# Side-chain swaps in a nanobody against a RapZ C-terminal domain-containing protein

The target is a RapZ C-terminal domain-containing protein from Katanobacteria.

Target sequence, possibly a single domain: MKKVHIHTFGGAIAGNKAPPSPTSRPWDLCLNVMHLKDPHDSGLKPETQKIFLGLNVEAVEFISSFADFTVRGVLEEFDEAAVAINCWCGWARSVSLAEILASYWRESGLEVDVVHLHHDVKPPHMYESELIGD

Starting nanobody, numbered sequentially along the chain: QVQLVESGGGLVQAGGSLRLSCAASGFTLSLYNVHWYRQAPGKEREWVAAINGLTGGTHYADSVKGRFTISRDNAKNTVYLQMNSLKPEDTAVYYCNVMKIDVESGYKLYWGQGTQVTVSS

Here is the predicted structure of the unmutated complex.
Amino acid sequence: MKKVHIHTFGGAIAGNKAPPSPTSRPWDLCLNVMHLKDPHDSGLKPETQKIFLGLNVEAVEFISSFADFTVRGVLEEFDEAAVAINCWCGWARSVSLAEILASYWRESGLEVDVVHLHHDVKPPHMYESELIGD
Amino acid sequence: QVQLVESGGGLVQAGGSLRLSCAASGFTLSLYNVHWYRQAPGKEREWVAAINGLTGGTHYADSVKGRFTISRDNAKNTVYLQMNSLKPEDTAVYYCNVMKIDVESGYKLYWGQGTQVTVSS
């Protein structure tokens, strides 16, 4: 019955503005993870997600706990919650975090819909190679 | 070693009360959000309640709101679920859970072993 929507996007493509929420309400949470350490591979791969976690352990624990508690609060009032997550290209960091959160929420018994708006069709290395990292 | 142990379950008559405990070892529980879940035979796991480790804020599922209270005792590294006005439909195995990342094994959900609550009519 309770459902969570997670949409990921690329700030380079969407101008750091989340696309429209999939519900009748605004996004309940928008997470910009562009400053987290980049695993430099598709976030759809479990191996990439593990690398992402290892690079960013404390940040991911904090962000995930915050997102989870926010979503639980929203689900007290509504049947659906909506979370937007972005990094620069929408390929590695935001996708990794979204898949990690989705796995957690599904294991906890929530229905989760994940949409990666900017993961496919573009050569991700071209976007990453054009970025000046920190 | 990271471990969560639930206790306090048992058989109780409808309308009665129980207090469940979730004791943590190997890490500081107050640094994490702690959740209670339950699973009845043949049903999917259901979220029950959560407490924010930093703020002490709480959230409850609609089915238990007003009857259950989640709380913590940081000195004992323990979280509690006080269950009042128990109903037969509260019968389930109750689990506590945190999201804690173990870099060597990847991220994991740390679940306790569960404690059985049975509410007779």
């Amino acid at each position: 019955m309770k459902k969570v929507h997670i949409h990921t996007f690329g700030g380079a493509i969407a101008g750091n503005k989340a696309p429209p929420s999939p519900t009748s309400r605004p996004w309940d949470l928008c997470l910009n993870v562009m400053h987290l350490k980049d695993p430099h591979d598709s976030g759809l791969k479990p191996e990439t997600q593990k690398i992402f976690l290892g690079l960013n352990v404390e940040a991911v624990e904090f962000i995930s706990s915050f997102a989870d508690f926010t979503v639980r609060g929203v689900l007290e009032e509504f049947d659906e919650a909506a979370v937007a997550i972005n990094c620069w290209c929408g390929w590695a960091r935001s996708v990794s975090l979204a898949e990690i959160l989705a796995s957690y929420w599904r294991e906890s018994g929530l229905e989760v819909d994940v949409v990666h708006l900017h993961h496919d069709v573009k050569p991700p290395h071209m976007y990453e190679s054009e970025l000046i990292g920190d | 070693q990271v471990q969560l142990v639930e206790s306090g379950g048992g058989l109780v008559q409808a309308g009665g009360s129980l207090r469940l405990s979730c004791a943590a070892s190997g890490f500081t529980l107050s640094l994490y959000n702690v959740h209670w879940y339950r699973q009845a035979p043949g049903k999917e796991r259901e979220w029950v309640a959560a407490i924010n480790g930093l703020t002490g804020g709480t959230h409850y599922a609609d089915s238990v709101k007003g009857r259950f209270t989640i709380s913590r005792d940081n000195a004992k590294n323990t979280v509690y679920l006080q269950m009042n006005s128990l109903k037969p439909e509260d019968t389930a195995v109750y689990y506590c859970n945190v999201m804690k990342i173990d870099v060597e094994s990847g991220y994991k959900l740390y679940w306790g072993q569960g404690t059985q609550v049975t509410v007779s009519s």

All structures and binding outcomes described here are computed rather than measured.

## 1. Y107F

The CDR3 swap Y107F is predicted to be neutral relative to the parent, the best design so far, and is not kept. Tyrosine lies against target L53 and I100; phenylalanine retains both and adds S64 and Y104. The hydroxyl appears dispensable in this setting.

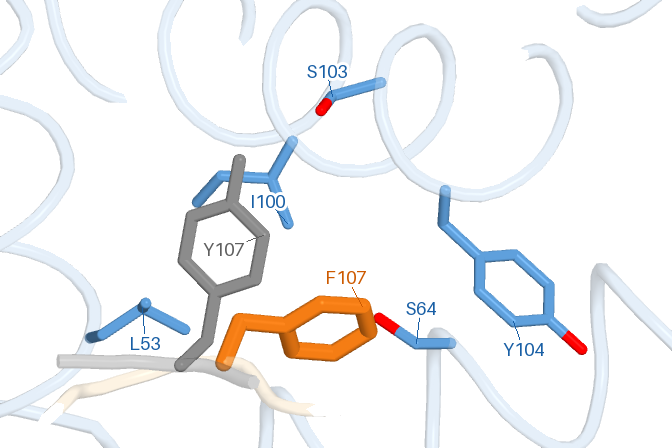
Y107F, with the old side chain in gray, the new one in orange and target L53, S64, I100, S103 and Y104 in blue. The close-ups each come from a single predicted structure, whose polar contacts are dashed; the description keeps to bonds found in a majority of the models.

## 2. H59Q/K100Y

H59Q/K100Y ranks far lower than the parent. In CDR2, H59 rests on target F69, R72, G73 and E76 and hydrogen-bonds to E76, whereas K100 in CDR3 only grazes target E61. The variant cannot be placed reliably on the target. Losing the well-connected histidine ring is a plausible cause, but the two swaps cannot be separated.

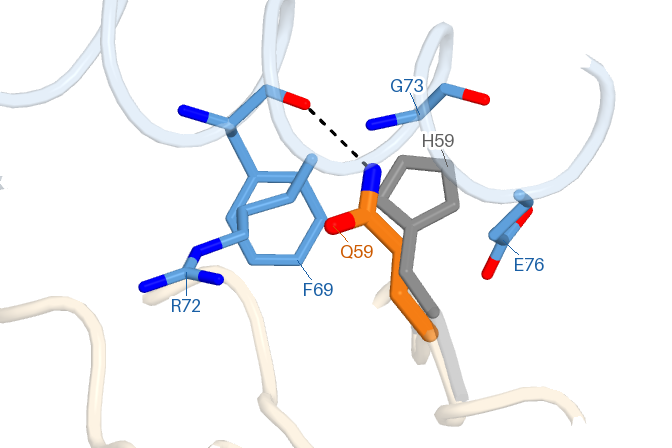
H59Q beside target F69, R72, G73 and E76.

## 3. N33W

N33W is predicted to be strongly deleterious. The parent's CDR1 asparagine hydrogen-bonds to the backbone of target S65 and touches F69. Tryptophan yields no dependable model of the complex, perhaps because its indole is too large to sit so close to the target helix.

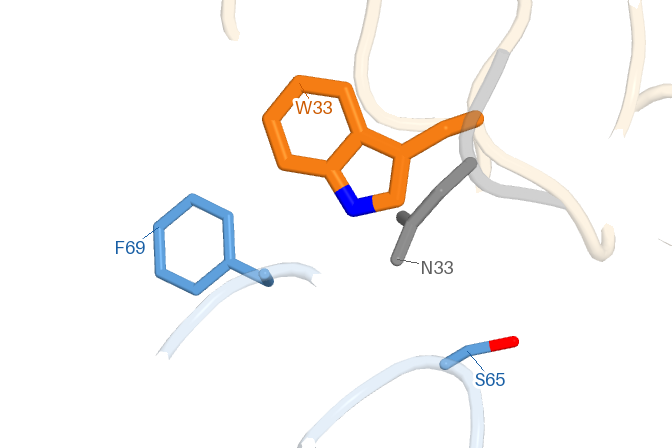
N33W with target S65 and F69.

## 4. N52L

The calculation strongly disfavors N52L. In the parent, this CDR2 asparagine leans on target F69. Leucine is similar in size and might seem a natural partner for a phenyl ring, yet the binding mode becomes uncertain. The original contact does not explain this result.

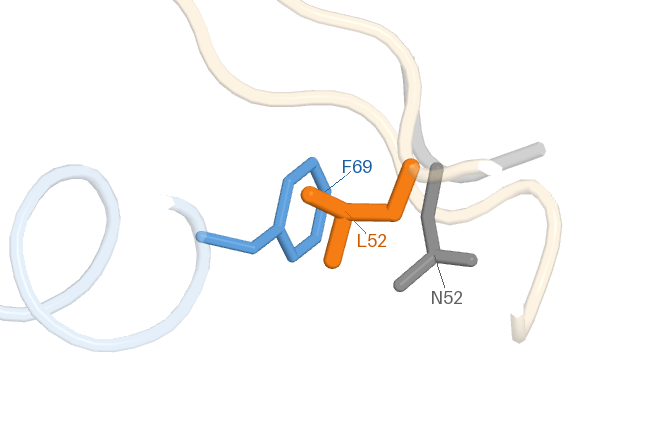
N52L, overlaid on the parent's pose, near target F69.

## 5. H35Y

With H35Y, the nanobody is predicted to bind much more weakly. H35 in CDR1 hydrogen-bonds to target D68, and no reliable pose emerges once it is replaced. Tyrosine can also donate a hydrogen bond, but its greater length probably misplaces the donor or crowds the site.

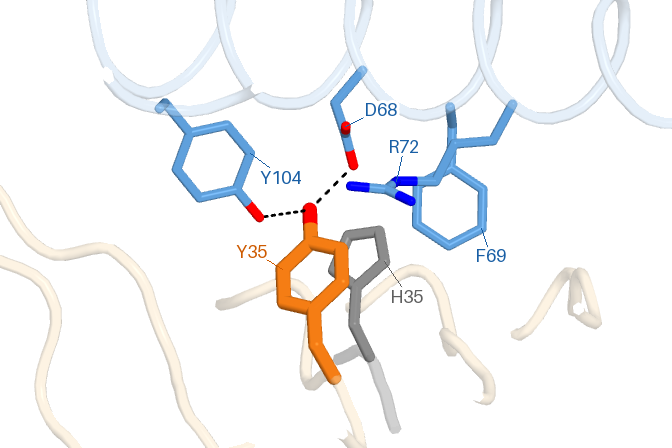
H35Y among target D68, F69, R72 and Y104.

## 6. Y32K/L109E

Y32K/L109E is expected to hurt considerably. Y32 in CDR1 touches and hydrogen-bonds to target E61, while L109 in CDR3 sits against target Y104 and E107. The variant has no well-defined placement. Lysine could in principle pair with E61, whereas glutamate may be repelled by E107, but neither swap is tested alone.

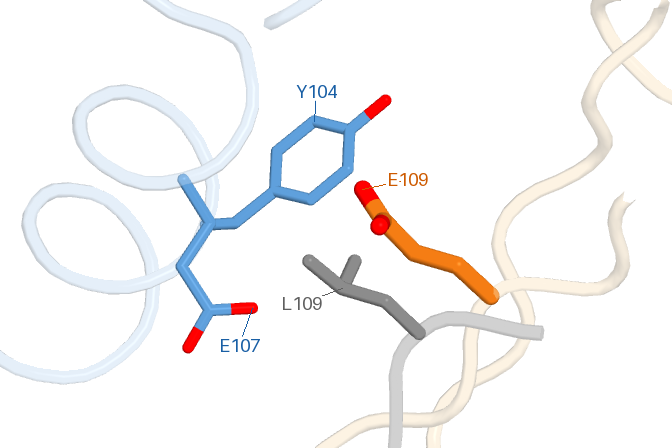
L109E next to target Y104 and E107.

## 7. N33R

N33R ranks far below the parent. Arginine might be expected to suit the nearby target D68, but the complex is no longer modelled with confidence. As with tryptophan, a large side chain seems unable to reproduce the short asparagine's hydrogen bond to the backbone of target S65.

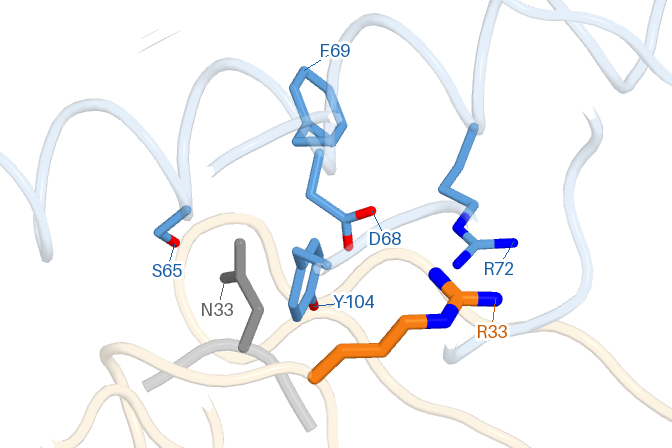
N33R with target S65, D68, F69, R72 and Y104.

## 8. H59N

The H59N variant is predicted to bind more weakly. Asparagine keeps the hydrogen bond to target E76 and still touches F69 and R72, but loses the packing against G73 and E76. Other contacts shift: binder Y37 loses its hydrogen bond to target R72, and binder N33 and A50 leave target F69. Gains at target S65 and F62 apparently do not compensate, suggesting that histidine matters for its shape as well as its hydrogen bond.

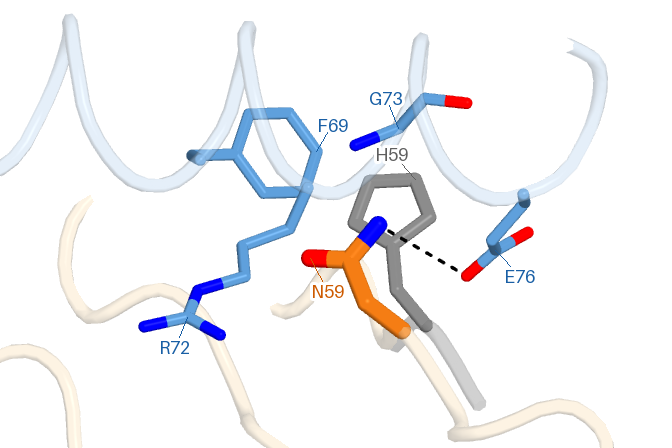
H59N facing target F69, R72, G73 and E76.

## 9. V103G

V103G is heavily disfavored by the calculation. The CDR3 valine makes a hydrophobic contact with target V57, and without it the nanobody's position is unresolved. Glycine removes the side chain and may also loosen the loop.

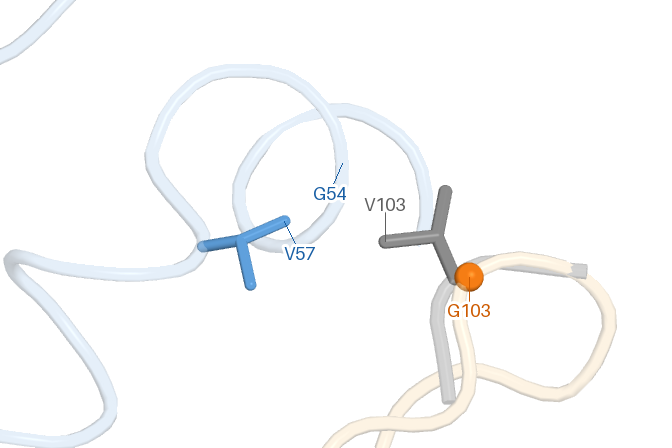
V103G near target G54 and V57.

## 10. N52I/H59T

The paired CDR2 swaps N52I/H59T are predicted to be highly deleterious. Both original residues touch target F69, and H59 also reaches R72, G73 and E76. No trustworthy pose results. The loss is consistent with the earlier single swaps at both positions, although it cannot be assigned to either.

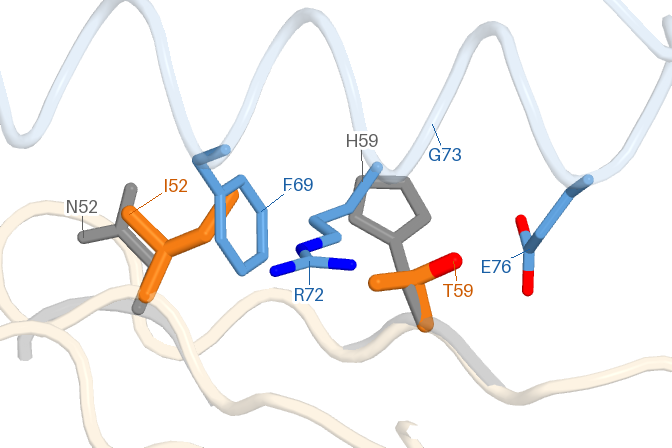
N52I/H59T, overlaid on the parent's pose, with target F69, R72, G73 and E76.

## 11. I51M/Y107S

I51M/Y107S ranks lower than the parent. Position 51 in CDR2 only brushes target F69 with either side chain. In CDR3, serine gives up the tyrosine's contacts with target L53 and I100 and finds no lasting replacement. Since phenylalanine is tolerated, loss of the ring is the likelier cause, though I51M may contribute.

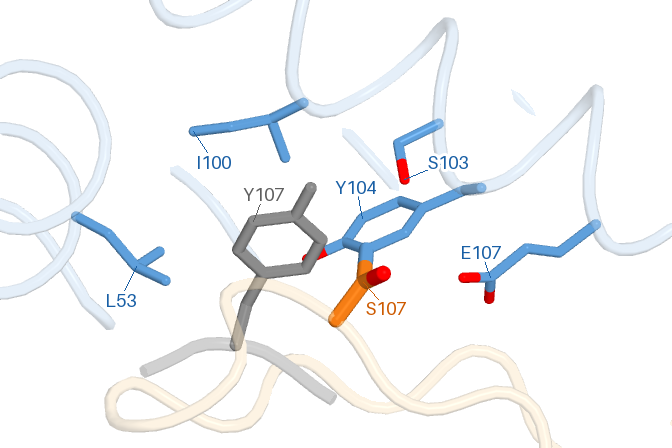
Y107S with target L53, I100, S103, Y104 and E107.

## 12. G57L

G57L ranks about level with the parent and is not carried forward. Leucine turns this CDR2 position's marginal contact with target F69 into real packing, while binder Y37 loses its hydrogen bond to target R72. The gain and loss may offset each other.

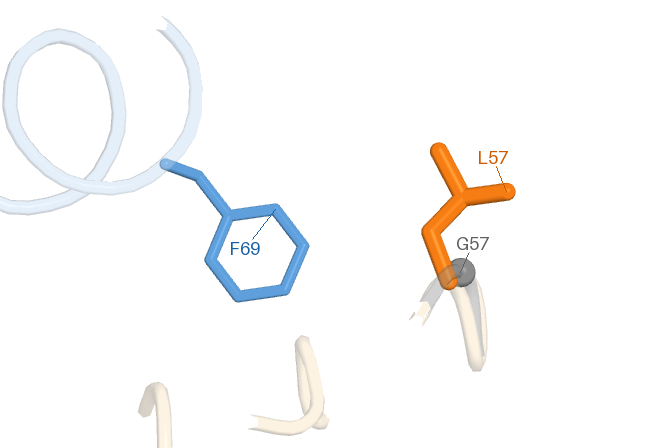
G57L beside target F69.

## 13. I101N

I101N is expected to hurt severely. The CDR3 isoleucine nestles among target L53, V57, V60 and E61, and its backbone hydrogen-bonds to E61. Asparagine leaves the pose in doubt, probably because a polar amide is poorly suited to this largely hydrophobic patch.

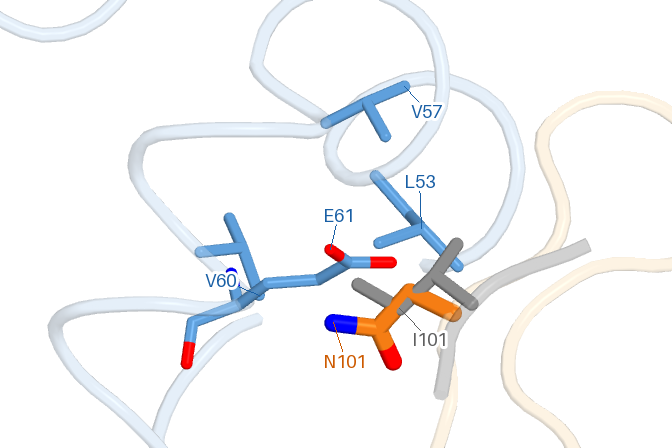
I101N among target L53, V57, V60 and E61.

## 14. T58F/M99T

The T58F/M99T variant is predicted to bind far more weakly, so the starting sequence remains the parent. T58 in CDR2 scarcely reaches target F69, while M99 in CDR3 lies against target S64 and Y104. No convincing complex is found. Threonine may be too short to replace methionine, or the added phenylalanine may disturb CDR2.

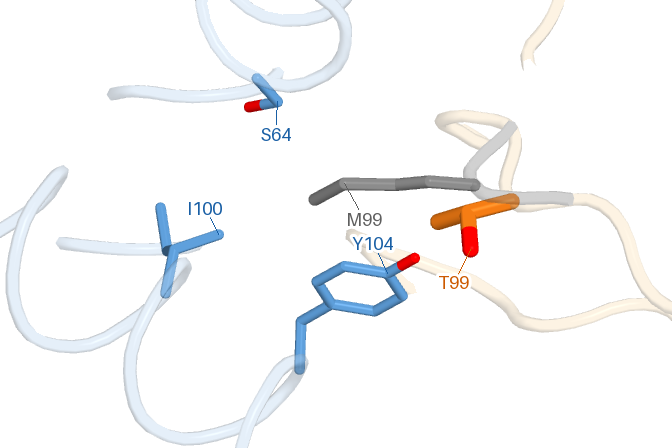
M99T with target S64, I100 and Y104.

## 15. L54Q/L109M

L54Q/L109M is predicted to bind much more tightly and becomes the new parent. Position 54 in CDR2 has no persistent target contact before or after, and M109 in CDR3 touches target Y104 and E107, as leucine does.

The differences lie elsewhere. Binder E104 gains a salt bridge to target K50, and binder Y107 leaves target I100 to rest on S103 and hydrogen-bond to E107. The bond from binder Y37 to target R72 is lost. Flexible methionine may let CDR3 settle differently, and glutamine may better suit a position away from the target, but neither swap can be credited alone.

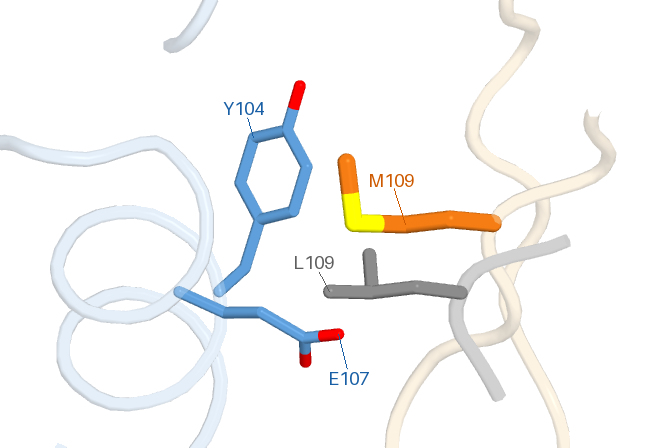
L109M against target Y104 and E107.

## 16. G106L

Added to the new parent, G106L is predicted to be beneficial and is kept. The CDR3 glycine only skims target L53 and I100, whereas leucine packs against both and reaches Q49 and K50. Binder N33 also gains a hydrogen bond to target S65, while binder Y32 loses target E61 and binder H59 no longer packs against target E76. The added nonpolar contact plausibly outweighs these losses.

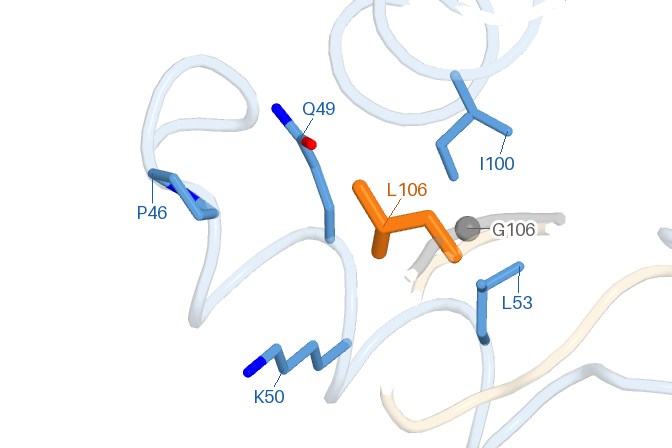
G106L with target P46, Q49, K50, L53 and I100.

## The resulting design and the target's preferences

The best design is L54Q/G106L/L109M, which ranks far higher than the start and has a confidently predicted interface.

Final sequence: QVQLVESGGGLVQAGGSLRLSCAASGFTLSLYNVHWYRQAPGKEREWVAAINGQTGGTHYADSVKGRFTISRDNAKNTVYLQMNSLKPEDTAVYYCNVMKIDVESLYKMYWGQGTQVTVSS

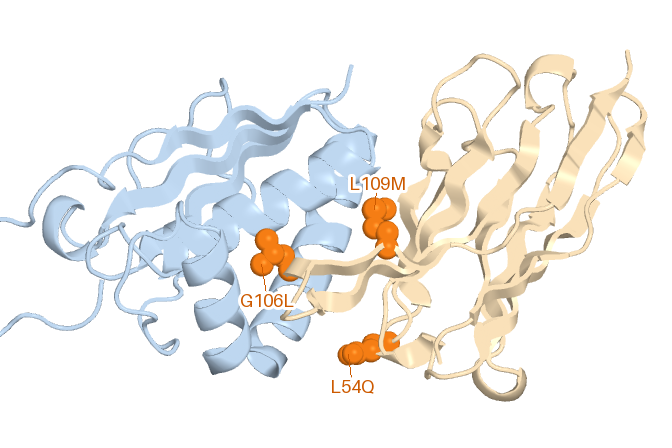
The final complex, with the target in pale blue, the binder in pale orange and the changed side chains as orange spheres.

The predictions favor substantial hydrophobic side chains along CDR3. Binder I101, V103 and L106 cover the patch around target L53, V57, V60 and I100, while binder M99, Y107 and M109 gather around target Y104. Position 107 appears to need a ring; its hydroxyl is dispensable in the starting design but untested in the final one. Methionine at 109 is supported only together with glutamine at 54.

Around target S65, D68, F69 and E76, the predictions favor the original compact polar residues: asparagine at binder positions 33 and 52, and histidine at 35 and 59. The framework adds support, with binder W47 against target R72 and binder Y60 and K65 engaging target E76. The calculations argue against enlarging binder residues 33 or 35, making 52 aliphatic, replacing H59, or trading CDR3's hydrophobic contacts for small, polar or acidic side chains.